User: Which surface of this CoA-binding domain-containing protein does the antibody Fv cover?

Target: MQDLINEFISQKRFAIVGATDDPQKYGNEIFKNLRSRGYEVYPVNPRLKELEGSKCYPTLSDIPVKVDVVDIVVPPTVAEEVVKEAKRLGLECIWLQPGAESEAIVSFCQENGMKVVYNVCVMMN

Starting Fv: VH: EVKLVESGGGLVKPGGSLKLSCAASGFTFKNYDLSWVRQTPEKRLEWVATIAFDLGSTYSLDSVKGRFTFFRDNARNTLYLQMSSLRSEDTAMYFCSRFDSSTGLDYWGQGTLVTVSS VL: DVLMTQTPLSLPVGLGDQASISCRSSQSLLFYLGINFLEWYLQKPGQSPKLLIYKASNRASGVPDRFSGSGSGTDFTLKISRVEAEDLGVYYCFQVNDTPPTFGGGTKLEIK

Predicted starting complex, target first:
């Protein structure tokens, strides 16, 4: 797991699925944290057009570039659909934040050759 | 057959503590998320926490953070809820449930009753 | 937090009648890829809740086809085409779109 964590945090482009303007939500804190660390951050939230000056995208497929890491901050029910779309788009690096993971999602990633980090917070790495 | 059995409920005074257990069988315990859901005397259901599969990262209601601690023991196939600083509004039947990201809370135990009363 | 409102609170029916239960959310549950992240549960008297419907309209394994879920966005309906005695109890909707996941207040289905 630590080798994958090191590989992911060395990348540049992060999609944040579940980024939000609600300051009480984990997705808000993660968005701010990753942006302040110099990552190129692509917020994904079907309810938002914009997040703190950045364009916000309804889905992963709406992002106009190939992101390096898909960072997932939504409930596992939603996260399962996100990783299925990530596979269809050829996105191979999945980070499931605490509260987003399930065994079914992790198994799906592994069975499809997708790298998956789970059970750890991106902000602590 | 999937089976979940809660225990450890009882009567406590406000400010008191209890430890609930959920013993699981019939499935590969470490591979599933588990949730605590409580039902008040008014029959309202409230999700309390989910404890992730394997290593057991946890997320929970804000109202129980700092008072409730959740953990799982994969060697014993048991989920635990340590309650402290109990309040009257914590009075409920506490269920543990298995969570499946495709189909939700698919198996529930019978519950254990926690009553917080002077 | 997403508020889930069910109506009616109590629904008396005759056996064999059609029943319809409404659930309304304070935020749209139509979310990623156009999926509605809503579930329905039944708690029969003296039992734990059991899953009936997921993703608004999909029946869980073993659920009879007289149960159907419909709706999108903020308005959802559970229908029972011909009520049987085993269908009596309290029905809850449950949103799993946003954290914390939240239940509706319940609808009690009972005999006239």
């Amino acid at each position: 797991m630590q080798d994958l964590i090191n590989e992911f945090i060395s990348q540049k482009r992060f999609a944040i699925v579940g980024a939000t303007d609600d300051p009480q939500k984990y997705g808000n804190e993660i968005f701010k944290n990753l942006r302040s660390r110099g990552y190129e951050v692509y917020p994904v939230n079907p309810r938002l057009k914009e997040l703190e000056g950045s364009k916000c995208y309804p889905t992963l497929s709406d992002i106009p570039v190939k992101v390096d890491v898909v960072d997932i901050v939504v409930p596992p029910t939603v996260a399962e659909e996100v990783v299925k779309e990530a596979k269809r788009l050829g996105l191979e690096c999945i980070w499931l934040q605490p509260g987003a993971e399930s065994e079914a999602i992790v198994s799906f990633c592994q069975e499809n050759g997708m790298k998956v980090v789970y059970n750890v917070c991106v902000m602590m790495n | 057959e999937v089976k979940l059995v809660e225990s450890g409920g009882g009567l406590v005074k406000p400010g008191g503590s209890l430890k609930l257990s959920c013993a699981a069988s019939g499935f590969t315990f470490k591979n599933y998320d588990l949730s605590w859901v409580r039902q008040t005397p008014e029959k309202r259901l409230e999700w309390v926490a989910t404890i992730a599969f394997d290593l057991g990262s946890t997320y929970s209601l804000d109202s129980v953070k700092g008072r409730f601690t959740f953990f799982r023991d994969n060697a014993r196939n048991t989920l635990y809820l340590q309650m402290s600083s109990l309040r009257s509004e914590d009075t409920a039947m506490y269920f543990c449930s298995r969570f499946d990201s495709s189909t939700g809370l698919d198996y529930w135990g019978q519950g254990t009753l926690v009553t917080v009363s002077s | 937090d997403v508020l889930m409102t069910q109506t009616p609170l109590s629904l008396p029916v005759g056996l064999g009648d059609q029943a319809s239960i409404s659930c309304r959310s304070s935020q749209s549950l139509l979310f990623y890829l156009g999926i509605n992240f809503l579930e329905w549960y039944l708690q029969k008297p003296g039992q734990s809740p059991k899953l009936l419907i997921y993703k608004a309209s999909n029946r869980a394994s073993g659920v009879p086809d007289r149960f159907s879920g419909s709706g999108s966005g903020t308005d959802f309906t559970l229908k029972i085409s011909r009520v049987e005695a085993e269908d009596l109890g309290v029905y809850y909707c449950f949103q799993v779109n946003d954290t914390p996941p939240t239940f509706g207040g319940g609808t009690k289905l009972e005999i006239k």

Expert: It covers a helix bearing Pro76, Thr77, Val78 and the acidic Glu80, Glu81 and Glu85, flanked by loops around Arg47 and Glu101. The structures are computed, and every outcome is inferred from them without measurement. Numbering is sequential along each chain; H: and L: mark the heavy and light chains, and unprefixed residues are the target's.

User: Tell me what H:tyrosine 59 to phenylalanine plus L:phenylalanine 37 to tyrosine does to affinity.

Expert: It leaves predicted affinity about unchanged, so the start remains the incumbent, the best design so far. Either ring at H:59 rests on Gly99, suggesting the hydroxyl is dispensable. L:Tyr37 keeps Thr77 and Val78 but loses Glu81.

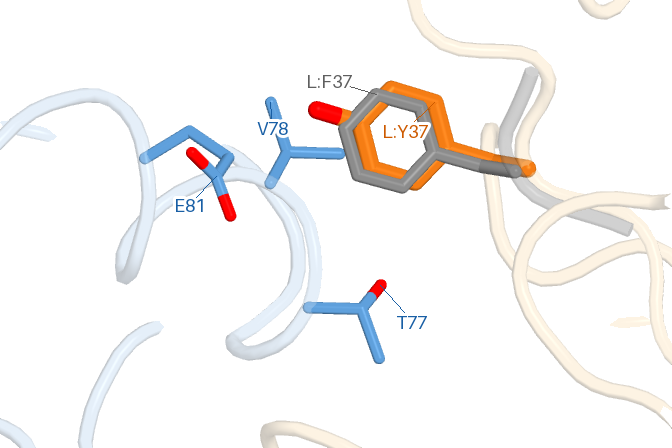
L:phenylalanine 37 to tyrosine beside Thr77, Val78 and Glu81, with the old side chain gray, the new orange and target residues blue. Throughout, dashed lines are the polar contacts of just the one model drawn; the discussion ignores those that don't recur across predictions.

User: If the binder carried H:serine 102 to threonine and L:isoleucine 35 to asparagine, would it bind more strongly?

Expert: No, predicted binding stays about the same. Threonine preserves the side-chain hydrogen bond to Glu80, though the backbone one goes. Asparagine only grazes Glu81, where isoleucine packs. Neither is kept.

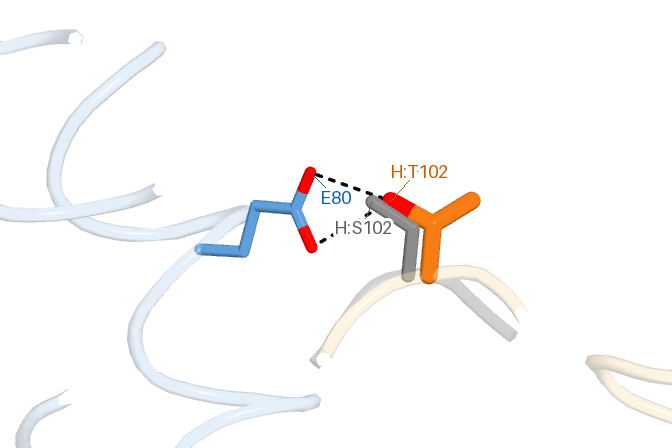
H:serine 102 to threonine beside Glu80.

User: Is L:valine 96 to phenylalanine an improvement or a regression?

Expert: A large predicted regression. Valine sits against Thr77 and hydrogen-bonds to it through its backbone. With phenylalanine, the binder cannot be placed reliably; the rigid ring may be too bulky here.

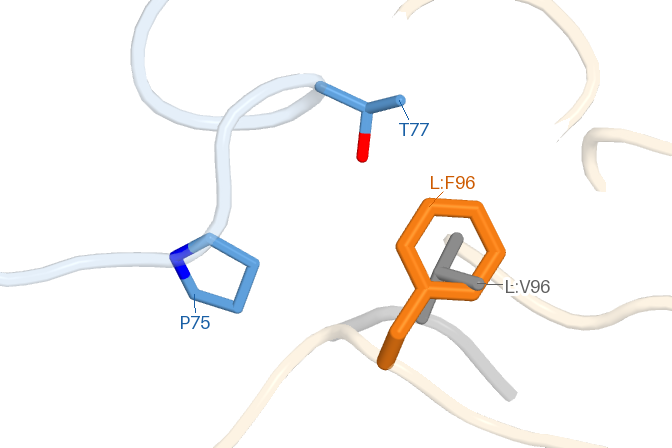
L:valine 96 to phenylalanine near Pro75 and Thr77.

User: What does L:asparagine 97 to leucine do to affinity?

Expert: It raises predicted affinity, giving a new incumbent. Asparagine skims Arg47, Pro75 and Val78, and leucine skims just the latter two. Elsewhere, L:Phe31 gains Asn45, while L:Phe37 loses Glu81 and L:Thr99 loses Lys25. A nonpolar side chain may suit the proline and valine, but such faint contacts explain little.

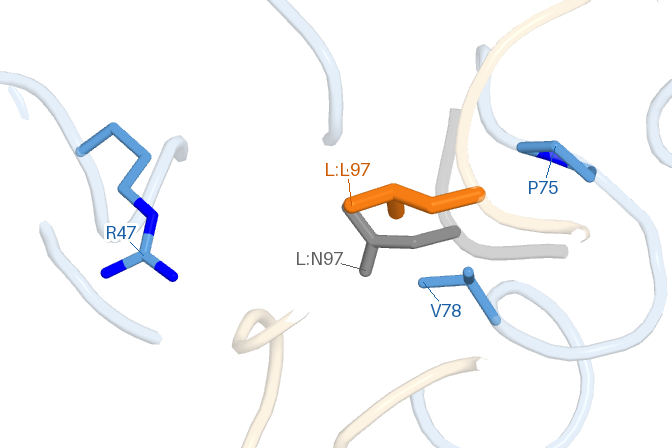
L:asparagine 97 to leucine near Arg47, Pro75 and Val78.

User: Would L:phenylalanine 31 to valine strengthen binding?

Expert: No, it is predicted to weaken greatly. The CDR-L1 ring nestles among Asn45, Pro46, Arg47 and Val78, a span valine is probably too short to fill. The variant has no dependable placement.

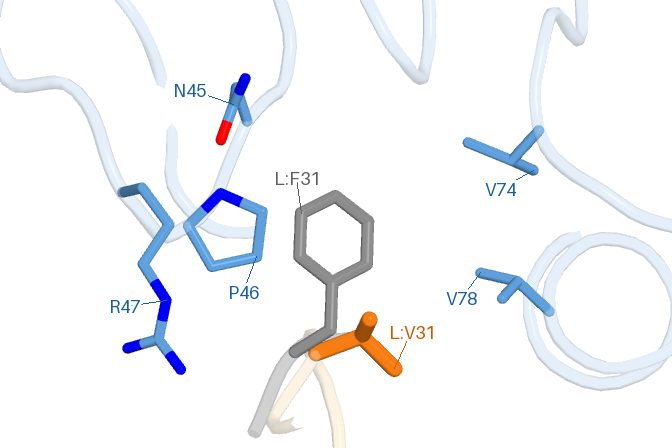
L:phenylalanine 31 to valine, overlaid on the earlier design's pose, near Asn45, Pro46, Arg47 and Val78.

User: Is L:phenylalanine 31 to tyrosine better or worse than the incumbent?

Expert: Far worse, by prediction. Tyrosine adds only a hydroxyl to the ring lying against Pro46 and Val78, yet the binding arrangement becomes uncertain, leaving no trustworthy contacts to explain the drop.

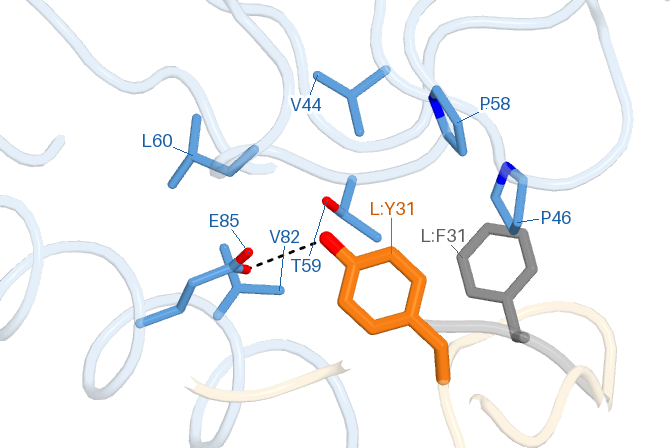
L:phenylalanine 31 to tyrosine near Val44, Pro46, Leu60 and Val82.

User: Tell me how L:valine 96 to leucine affects affinity.

Expert: Predicted affinity barely moves, and valine stays. Leucine still packs against Thr77, although the backbone hydrogen bond disappears. This position seems to accept a somewhat larger aliphatic group more readily than a ring.

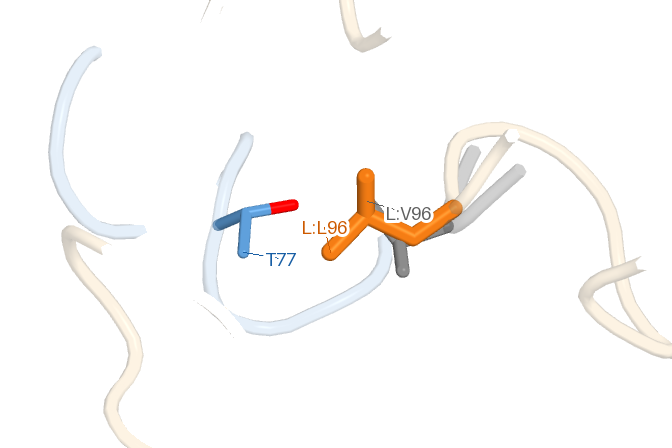
L:valine 96 to leucine beside Thr77.

User: With H:aspartate 33 to asparagine and L:phenylalanine 31 to tyrosine, would binding get stronger?

Expert: Yes, predicted binding strengthens, and both substitutions join the incumbent. Aspartate hardly reaches Pro76 and Glu101, whereas asparagine hydrogen-bonds to the Glu101 backbone. L:Tyr31 keeps phenylalanine's partners. Since tyrosine alone fares badly, asparagine appears to make the difference, plausibly by replacing a negative charge with a hydrogen-bond donor near an acidic loop.

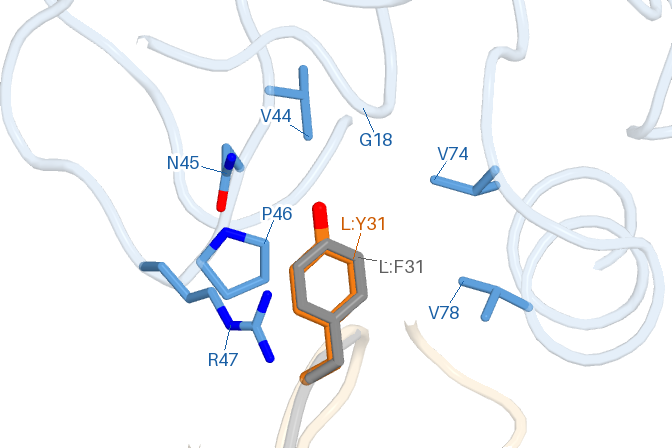
L:phenylalanine 31 to tyrosine among Asn45, Pro46, Arg47 and Val78.

User: Is H:serine 101 to threonine with L:tyrosine 31 to leucine an improvement or a regression?

Expert: A predicted regression. Threonine packs more broadly, reaching Ile105, and gains a backbone hydrogen bond to Thr77, but gives up serine's bond to Glu80. Leucine keeps Pro46 while losing Asn45, Arg47 and Val78. Either change could be responsible.

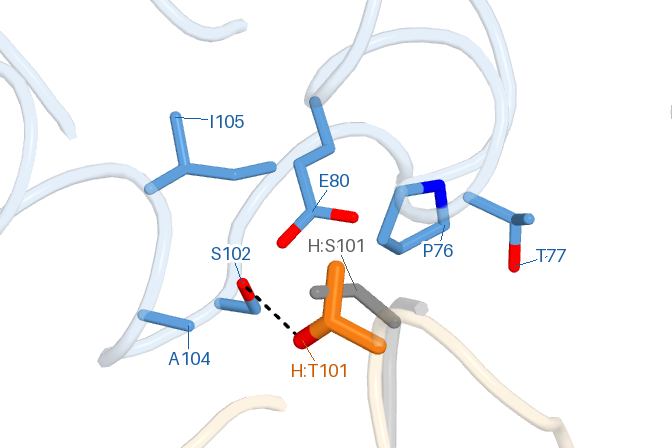
H:serine 101 to threonine near Pro76, Thr77, Glu80 and Ile105.

User: What happens to affinity with L:tyrosine 31 to phenylalanine and L:leucine 97 to valine?

Expert: It holds about level in the predictions, so neither is adopted. Both rings touch the same residues, suggesting the hydroxyl adds little. L:Leu97 packs against Arg47 in the current incumbent, while the shorter valine merely brushes it.

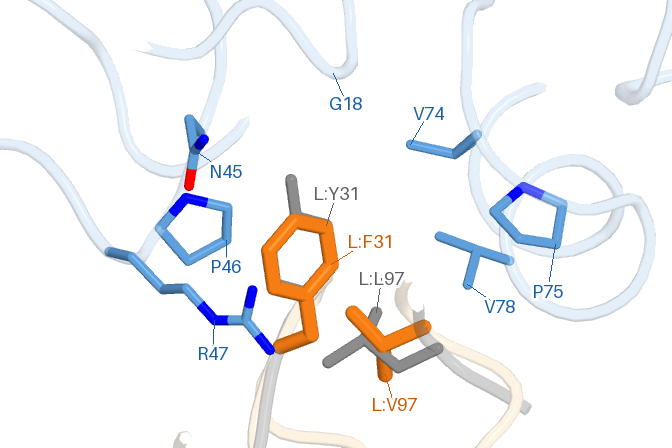
L:tyrosine 31 to phenylalanine and L:leucine 97 to valine near Pro46, Arg47, Pro75 and Val78.

User: Would H:serine 57 to tryptophan plus L:serine 28 to arginine tighten binding?

Expert: No, predicted binding is about the same, and the incumbent stays. Tryptophan trades a backbone hydrogen bond to Asn119 for packing on Pro98 and Gly99. L:28 bonds to Arg47 through its backbone either way, which may explain the tolerance there.

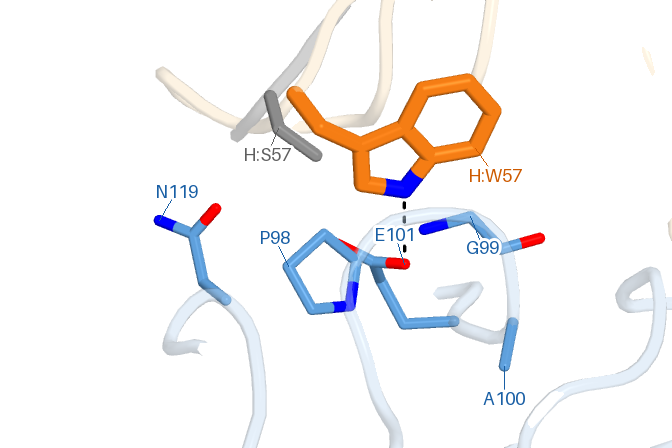
H:serine 57 to tryptophan near Pro98, Gly99 and Asn119.

User: Is H:alanine 52 to serine a gain or a loss?

Expert: Neither; it is predicted to perform on par and is not kept. Serine fits more closely against Glu101 than alanine does, but its hydroxyl finds no hydrogen bond with the target.

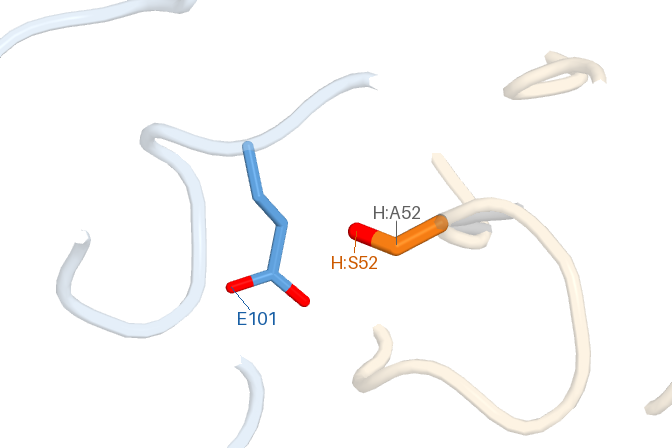
H:alanine 52 to serine beside Glu101.

User: Tell me what L:tyrosine 31 to glutamate with L:tyrosine 32 to tryptophan does to affinity.

Expert: It lowers predicted affinity sharply. Glutamate replaces a well-packed ring with a charge that scarcely meets the nonpolar Pro46 and Val78. Tryptophan retains Thr59, Val82 and the Glu85 hydrogen bond and gains Pro46, but loses Val17, Glu81 and the bond to the Leu60 backbone. Both substitutions may contribute.

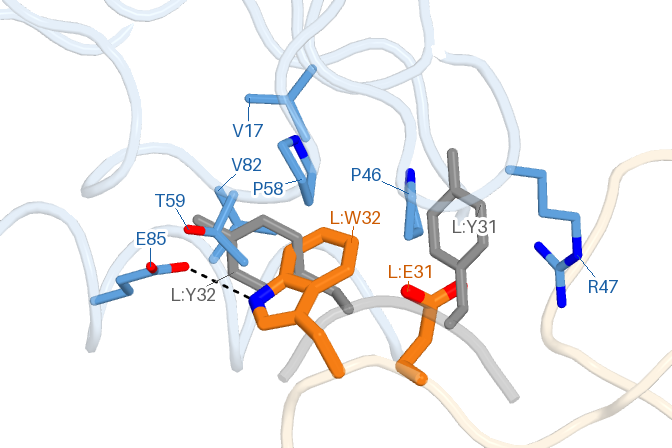
L:tyrosine 32 to tryptophan and L:tyrosine 31 to glutamate near Val17, Pro46, Thr59, Val82 and Glu85.

User: If it carried H:phenylalanine 99 to histidine and L:phenylalanine 37 to tyrosine, would it bind more strongly?

Expert: Yes, in the predictions, and this becomes the incumbent. Histidine sits more loosely on Pro76 and Thr77 than phenylalanine, while tyrosine keeps the packing on Thr77 and Val78. These contacts don't account for the gain, and neither substitution can be credited alone.

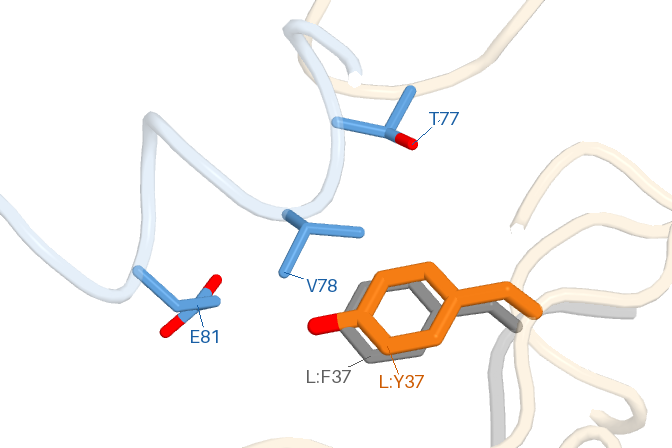
L:phenylalanine 37 to tyrosine near Thr77, Val78 and Glu81.

User: Is L:leucine 33 to glutamate with L:tyrosine 37 to serine an improvement or a regression?

Expert: A large predicted regression. Leucine packs against Glu85, whereas glutamate brings a like charge close to it. Serine largely vacates the ring's place on Thr77 and Val78. Repulsion and lost packing are both plausible causes.

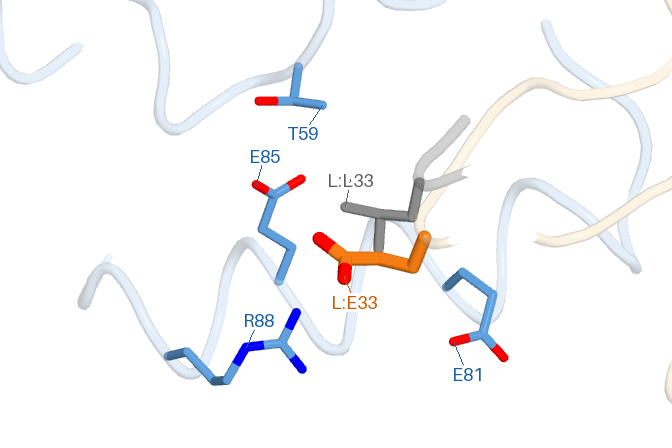
L:leucine 33 to glutamate near Glu81, Glu85 and Arg88.

User: What do H:phenylalanine 53 to leucine and L:leucine 97 to tryptophan do to affinity?

Expert: They lower predicted affinity greatly. The CDR-H2 ring spans Glu101, Ser102, Glu103, Val106 and Tyr118; leucine holds only Glu103 and Tyr118. Tryptophan still lies against Arg47, but the neighbouring L:Asp98 loses its salt bridge to that arginine. The two effects cannot be separated.

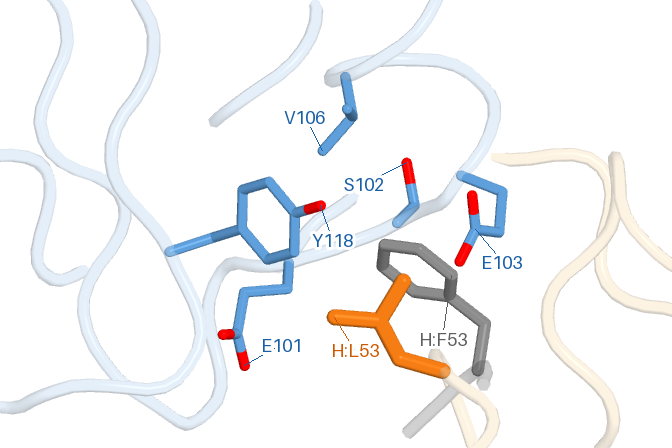
H:phenylalanine 53 to leucine near Glu101, Glu103, Val106 and Tyr118.

User: Would H:serine 101 to alanine with L:leucine 97 to phenylalanine strengthen binding?

Expert: No, predicted binding is much weaker. Alanine lacks the hydroxyl that bonds to the target's Glu80 and Ser102. Phenylalanine keeps contact with Arg47, but L:Asp98 switches its salt bridge from Arg47 to Lys25. Lost hydrogen bonds, added bulk or both may be responsible.

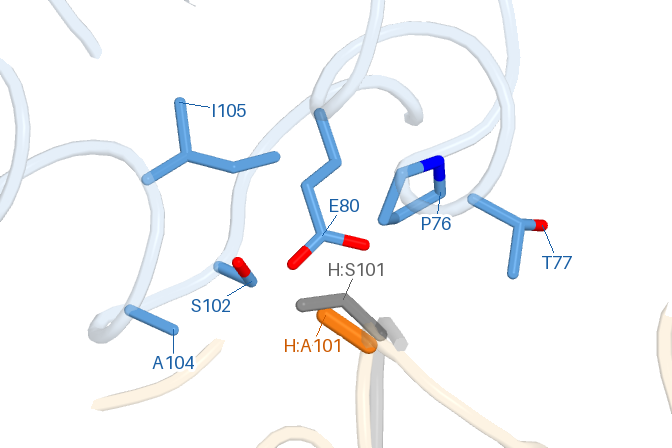
H:serine 101 to alanine near Pro76, Glu80 and the target's Ser102.

User: Which design is best overall?

Expert: The one carrying H:Asn33, H:His99, L:Tyr31, L:Tyr37 and L:Leu97. It is predicted to bind far better than the start, with a confidently modelled interface.

Final Fv: VH: EVKLVESGGGLVKPGGSLKLSCAASGFTFKNYNLSWVRQTPEKRLEWVATIAFDLGSTYSLDSVKGRFTFFRDNARNTLYLQMSSLRSEDTAMYFCSRHDSSTGLDYWGQGTLVTVSS VL: DVLMTQTPLSLPVGLGDQASISCRSSQSLLYYLGINYLEWYLQKPGQSPKLLIYKASNRASGVPDRFSGSGSGTDFTLKISRVEAEDLGVYYCFQVLDTPPTFGGGTKLEIK

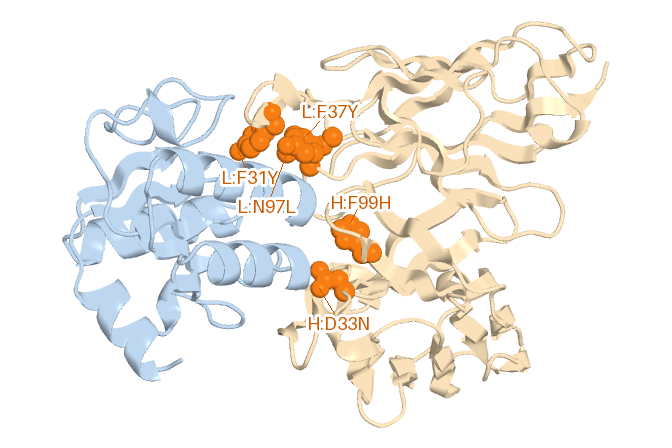
The final complex, with the target pale blue, the binder pale orange and side chains differing from the start as orange spheres.

User: What does this target want from a binder?

Expert: The predictions favor aromatic packing at L:31 between Pro46 and Val78, at L:37 on Thr77 and Val78, and at H:53 across Glu103, Val106 and Tyr118. L:Tyr32 combines packing with hydrogen bonds to Leu60 and Glu85. Phenylalanine or tyrosine can serve at L:31, though tyrosine succeeds only alongside H:Asn33.

Near the acidic residues, they favor neutral hydrogen-bond donors: asparagine at H:33, serine at H:101, and serine or threonine at H:102. L:Lys55 pairs with Glu81, and L:Asp98 with Arg47. Modest aliphatic side chains suit L:96 and L:97.

They disfavor shrinking the interface rings, putting rings at L:96 or L:97, and placing glutamate at L:31 or beside Glu85. Much of this evidence comes from paired substitutions, so the role of each individual position remains an inference.